Fitting a helical minibinder to a DUF35 protein

How do you get helices to hold on to a surface made largely of strands and loops? Such a surface mixes greasy side chains with charges and exposed backbone, and any polar group that a binder covers must give up its water. That is the problem posed by our target, a DUF35 domain-containing protein from Pseudomonadota. Every verdict on binding here comes from scoring a predicted structure, so neither structures nor outcomes are measured.

Here is the target: MSGTAPTPASAAADWTTGHEALLYEACSACGQRSYFRRGFCPRCGASPVAVHVSQRKGTVYAVTIVARAPTPEWQALAPYPLLLVDLDAGPRVMAHGTAGLAIGDRVQIGFLRLGGQLIPRAEPISQEDEEASP

And here is our starting minibinder, of 71 residues: SDFEEGLREMIEQFLKSIKKRLDNEELEELALEFFESFLFLQGLDPEDREEYREIFEKAFREALEEIEKDE

Structure prediction before any mutation:
């Protein structure tokens, strides 16, 4: 998917443009963090938002199952879990889940390539073992 | 439609899974983030964005109404 709904001023090198990264915006005026790139704060309307790279670790905030997907491609994969994940740095983001994830579980968001598109997918993370990274 | 019904049920399920009460401002922020993320995660055509927005907003409102009826 090329950027048919472009935000060319946002310099988006993230999963929506085929890069394995998750970006978020932080409002300079009110401190609100928001996942999707808008160029303005959804809470207060301020335009000076800063872009940050998430480390993609977080906690499952909510879980649902998609039984009736909007396209035939995704319908073939239904039922599949969708999650809201509270990233450690904020914000709250949506990602595909893996089976068995529950509210409160710690996750690492990786990326899965489906239908020519890169998709964020959360996987379980062991608190004991997962912060072995230097 | 079946998609609209499924969307409402999915949103209702999400809202019920959230352990704390959300005020109106929090719900508006959630609805906005949810719609934008869902649109991208499901590979929906951005040319149809406004049509999907209308469907989503209706489904979100209906899901909230169902939850509030269980008070």

The binder's first helix lies along the target strand around T64 and the loop carrying R68 and P70. Its second helix covers the target's W15, F36 and M94. We compare each variant with the best design so far, which we call the reference.

We begin with E36F, in the second helix, where the binder's glutamate rests against the target's F36. Scored against the reference, its predicted binding is about equivalent. The new ring meets that same target residue and nothing else, so pairing two aromatics seems to offer little here. We keep the glutamate.

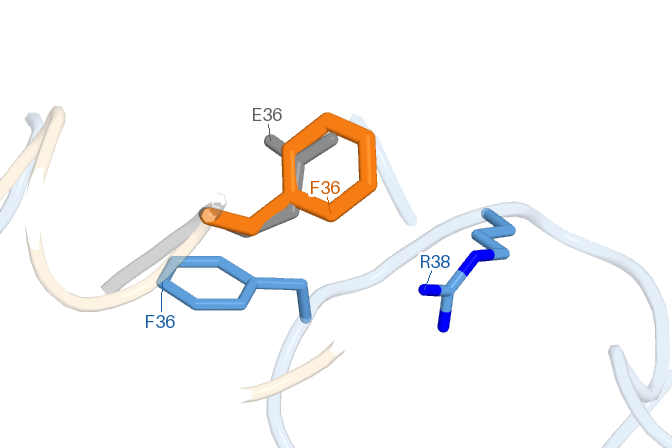
E36F, with the old side chain in gray, the new one in orange, and target residues F36 and R38 in blue. Dashes in these pictures mark polar contacts in a single prediction; the discussion ignores those that don't recur across predictions.

Now take F14M, in the first helix. This phenylalanine spreads over the target's A62, V63, T64, L82, L83, L84 and M94. Introduced into the binder, F14M improves predicted binding. Methionine touches only A62 and T64, while the binder's I18 gains A62 and its Q13 and E33 lose contacts. The shorter contact list doesn't explain the gain, though a flexible chain may seat more easily than a rigid ring. This variant becomes the reference.

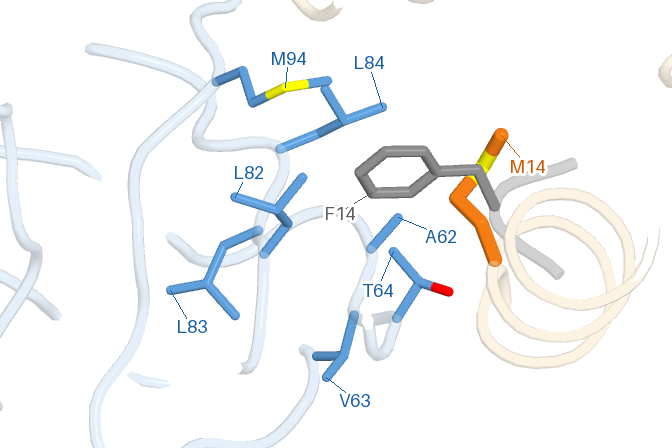
F14M among target residues A62 to T64, L82 to L84 and M94.

S37D changes a second-helix serine that touches the target's F36 and M94. In this variant, modelled recognition of the target is essentially unchanged. Aspartate adds contact with the target's Y35 and a hydrogen bond to the M94 backbone, but the cost of stripping water from a carboxylate may cancel the benefit. The reference stands.

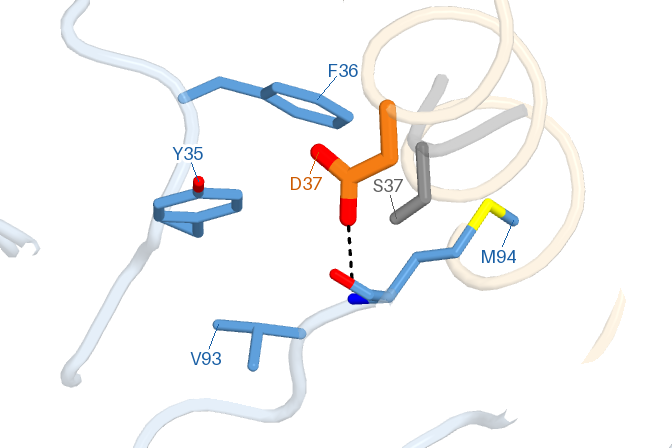
S37D beside target residues Y35, F36, V93 and M94.

One turn along, L41V shortens a leucine nestled among the target's W15, M94, A95, H96 and P120. Taken alone, this variant is predicted to bind about as tightly as the reference. Valine retains only M94, and far away the binder's D2 forms a salt bridge with the target's R68. That might compensate, or the lost packing may matter less than it appears to. We keep leucine.

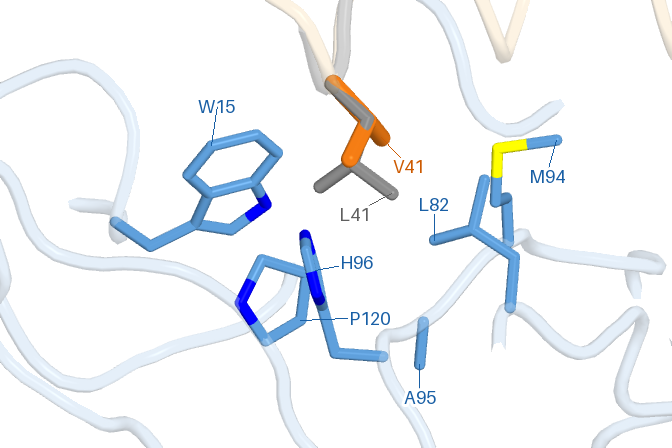
L41V with target residues W15, L82, M94, A95, H96 and P120.

Back in the first helix, M10V replaces a methionine that lies against the target's T64 and V66 and hydrogen-bonds to T64 through its own backbone. With M10V installed, we expect a roughly equivalent binder. Valine keeps only V66, but the binder's Q13 picks up T64, and its E5 pairs with the target's R68. Gains and losses plausibly balance, and methionine stays.

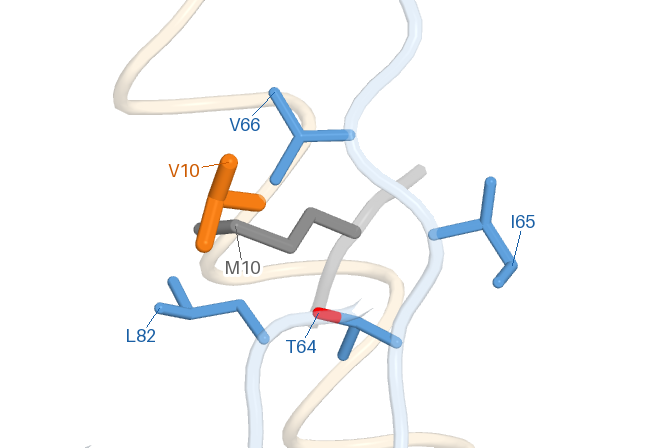
M10V near target residues T64, I65, V66 and L82.

L44Y sits in the loop after the second helix, where leucine leans on the target's P70. Adding it should make little difference to predicted binding. Tyrosine leans on the same proline, so either side chain apparently serves. New contacts elsewhere, with the target's R92, Y35 and W74, bring no clear benefit, and we leave the substitution behind.

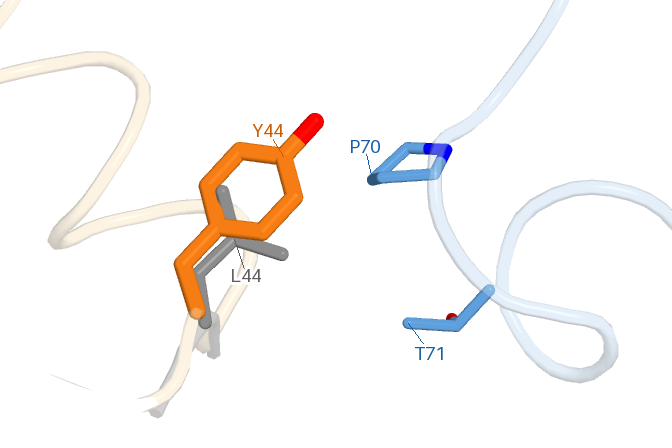
L44Y next to target residues P70 and T71.

With S37H we return to the serine touching the target's F36 and M94. Set against the reference, its computed binding is better. Histidine keeps both contacts, extends to the target's Y35 and V93, and hydrogen-bonds to the backbone of R92. The ring probably fills space that serine leaves open while satisfying a backbone group, without aspartate's negative charge. Our reference now carries F14M + S37H.

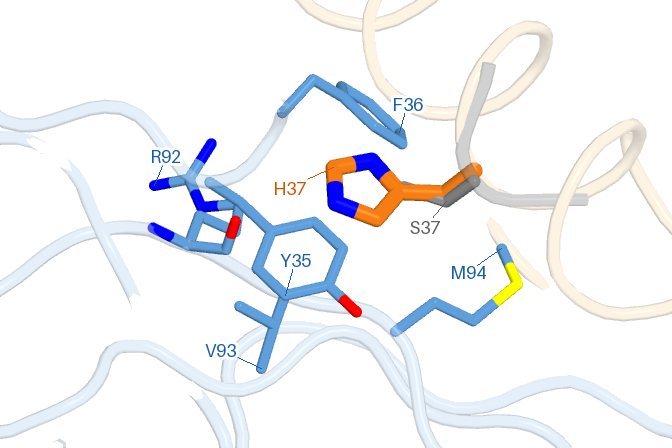
S37H among target residues Y35, F36, R92, V93 and M94.

On this background we see M10V again, with methionine touching the target's T64 and bonded to it through the backbone. Introduced here, M10V severely impairs predicted binding. Valine again touches V66 and lets go of T64. Despite some gains elsewhere, the binder's E33 loses its salt bridge to the target's R92, and its Q42 loses packing against Y80. Perhaps the binder can no longer shift without disturbing its second helix. We reject the variant, and learn that a substitution tolerated in one background can be costly in another.

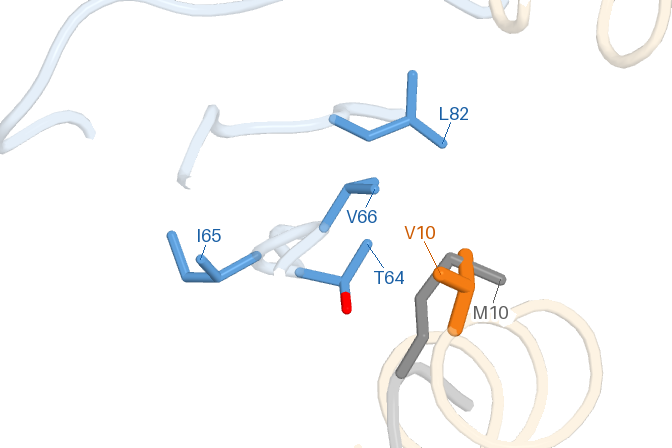
M10V alongside target residues T64, I65, V66 and L82.

F40Y adds a hydroxyl to a second-helix ring that contacts the target's W15, T16, Y35 and F36. In this variant, modelled recognition is poorer. Tyrosine holds W15 and T16 but loses Y35 and F36, and the binder's H37 loses its backbone hydrogen bond to the target. Making room for the hydroxyl may displace the ring and its neighbours. The reference is unchanged.

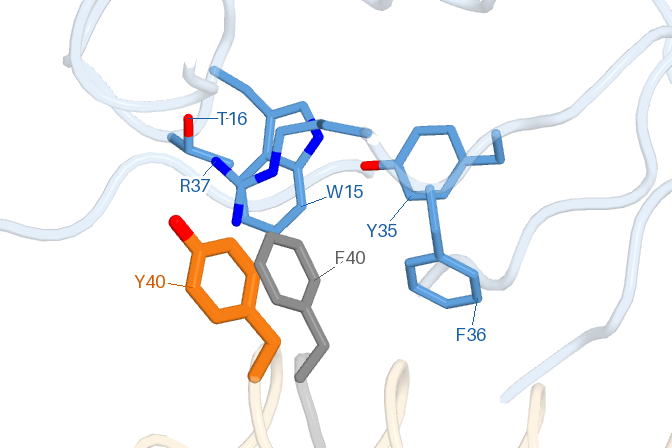
F40Y with target residues W15, T16, Y35, F36 and R37.

Q13W replaces a first-helix glutamine resting on the target's I65. On its own, this variant is predicted to bind far less tightly than the reference. Tryptophan lies on the target's V63 and T64 instead, and the binder's distant Q42 loses its packing on Y80. That suggests the bulky indole shifts the whole binder, and we keep glutamine.

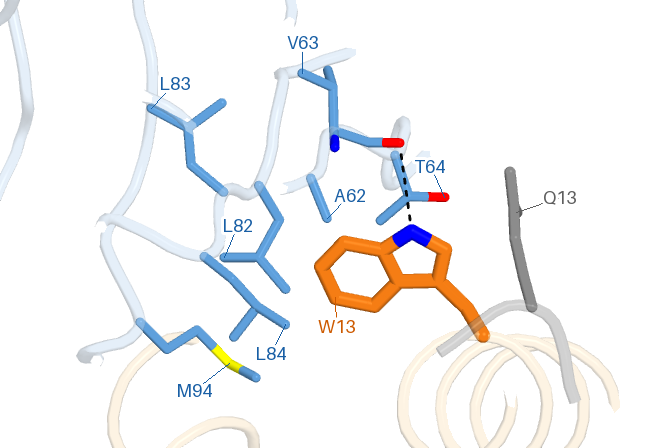
Q13W, with the old binder overlaid on the new pose, near target residues A62 to T64, L82 to L84 and M94.

E9K reverses the charge of a first-helix glutamate that forms a salt bridge with the target's R68. With E9K installed, we expect an inferior binder. Lysine finds no lasting partner on the target. The likely reason is simple: we have removed an attraction and put a positive charge near an arginine. Glutamate stays.

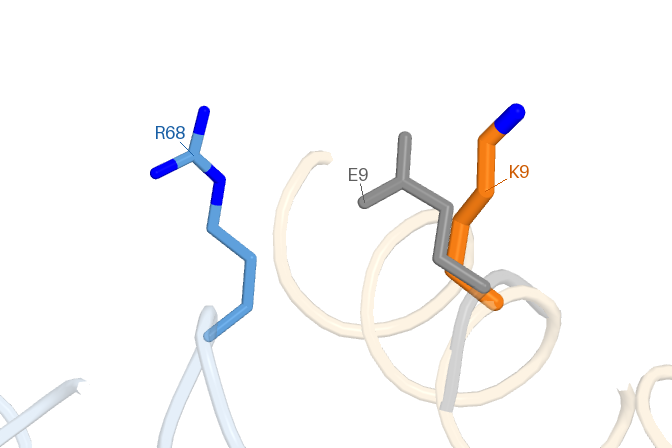
E9K and target residue R68.

M14V changes the first-helix methionine that, in the current reference, touches the target's A62. Adding it should make predicted binding much weaker. Valine touches T64 instead, and the binder's F34 comes away from the target's L84. So smaller is not simply better at position 14. Valine is short and branches next to the backbone, which suits helices poorly, and it may lack methionine's adaptable reach. We keep methionine.

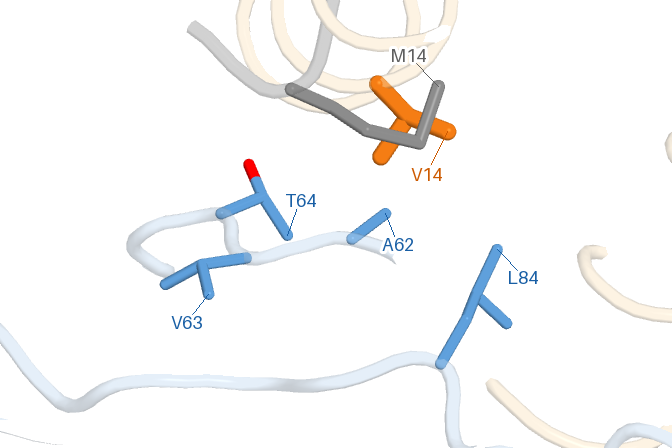
M14V beside target residues A62, V63, T64 and L84.

H37L replaces the histidine that contacts the target's Y35, F36, V93 and M94 and bonds to the R92 backbone. Scored against the reference, its predicted binding is far worse. Leucine packs against the same residues but cannot make the hydrogen bond, and the binder's Q42 loses packing on the target's Y80. We can infer that filling this space is not enough, and that histidine's polar, flat ring matters. It stays.

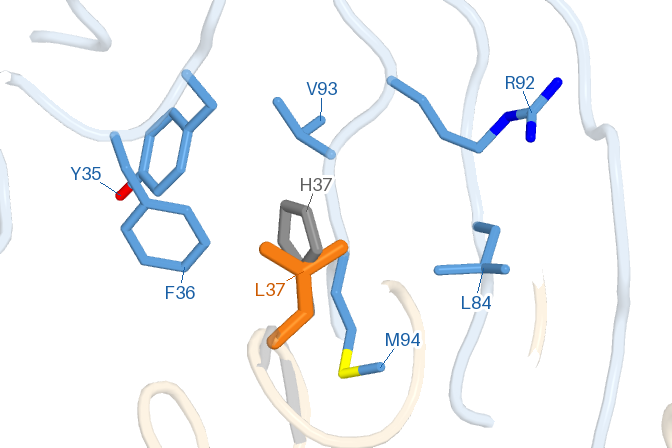
H37L among target residues Y35, F36, L84, R92, V93 and M94.

Near the start of the first helix, E5W replaces a glutamate that only grazes the target's R68. Placed in this binder, it greatly impairs predicted binding. Tryptophan does settle against R68, but the packing between the binder's Q42 and the target's Y80 is lost. A local contact may come at the expense of the overall fit and of a helpful negative charge. We discard it.

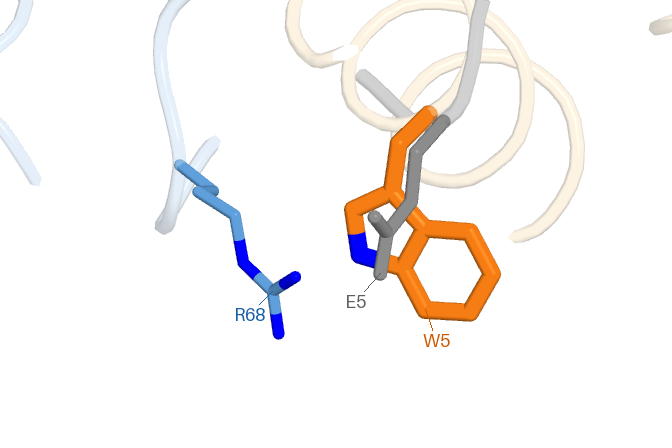
E5W and target residue R68, with the old binder overlaid on the new pose.

E5R changes the same glutamate at the fringe of the target's R68. In this variant, computed recognition is poorer. Arginine makes no stable contact, and the binder's Q13 slips off the target's I65. Both replacements at position 5 remove an acid near R68, so the glutamate may contribute by attraction at a distance. We retain it.

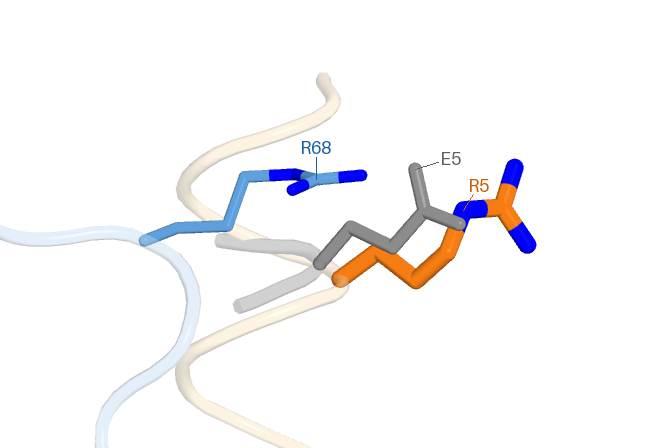
E5R and target residue R68.

F40E puts an acid in place of the ring lying against the target's W15, T16, Y35 and F36. Taken alone, this variant is predicted to bind more tightly than the reference. Glutamate gives up F36 but still touches the others, and it hydrogen-bonds to Y35. Its methylene groups probably supply enough packing while its tip secures Y35, a contact that tyrosine at this position loses. The reference becomes F14M + S37H + F40E.

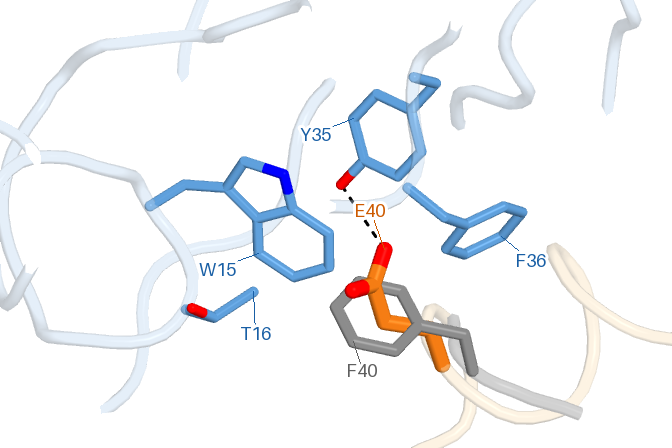
F40E with target residues W15, T16, Y35 and F36.

M10T replaces the methionine that rests on the target's T64 and bonds to it through the backbone. With M10T installed, we expect a superior binder. Threonine preserves both interactions and adds a hydrogen bond to the target's I65 backbone, while the binder's Q42 gains one to H96. Threonine and valine have nearly the same shape, so the hydroxyl is the likely difference, although their backgrounds differ too. We carry it forward.

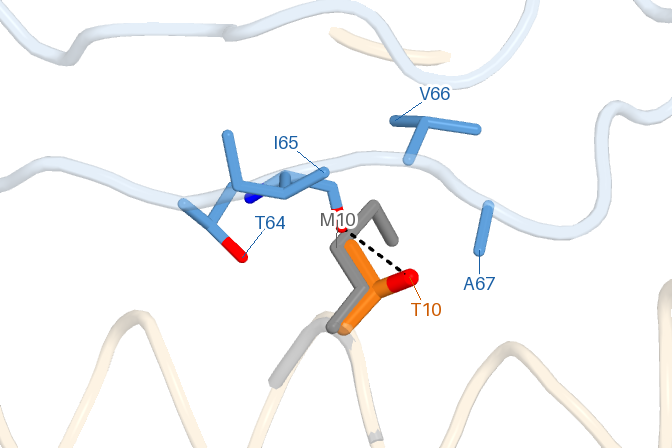
M10T beside target residues T64, I65, V66 and A67.

The best design overall is therefore M10T + F14M + S37H + F40E. Its interface is modelled with confidence, and its predicted binding is far better than that of the starting design.

Here is its sequence: SDFEEGLRETIEQMLKSIKKRLDNEELEELALEFFEHFLELQGLDPEDREEYREIFEKAFREALEEIEKDE

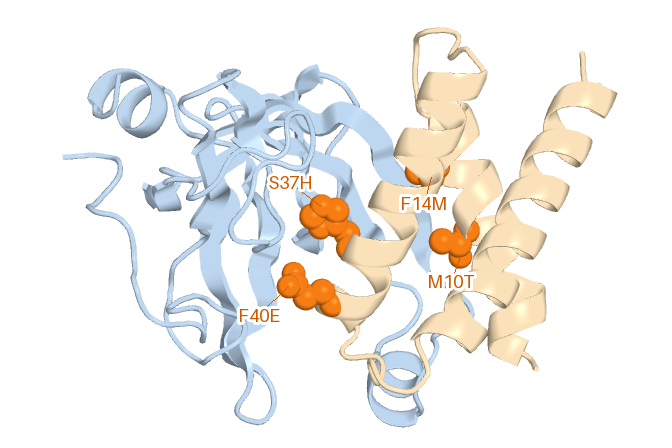
The whole final complex, with the target in pale blue, the binder in pale orange, and side chains that differ from the start as orange spheres.

So what does this target want? The predictions favor side chains that pack and also place a hydrogen bond precisely: threonine at binder position 10 for the target's I65 backbone, histidine at 37 for its R92 backbone, and glutamate at 40 for its Y35. They favor flexible methionine at 14, and acids at 5 and 9 near the target's R68. Around these, the binder's F34, F38 and L41 cover the target's M94, and its Q42 bonds to the target's Y80 and H96. Binder positions 36, 41 and 44 each tolerate the one alternative tried.

The predictions argue against tryptophan at binder positions 5 and 13, positive charge at 5 and 9, valine at 14 and tyrosine at 40. They also warn against purely greasy stand-ins, such as leucine at 37 or, once that histidine is present, valine at 10, where the target's backbone offers a hydrogen bond that neither side chain can make.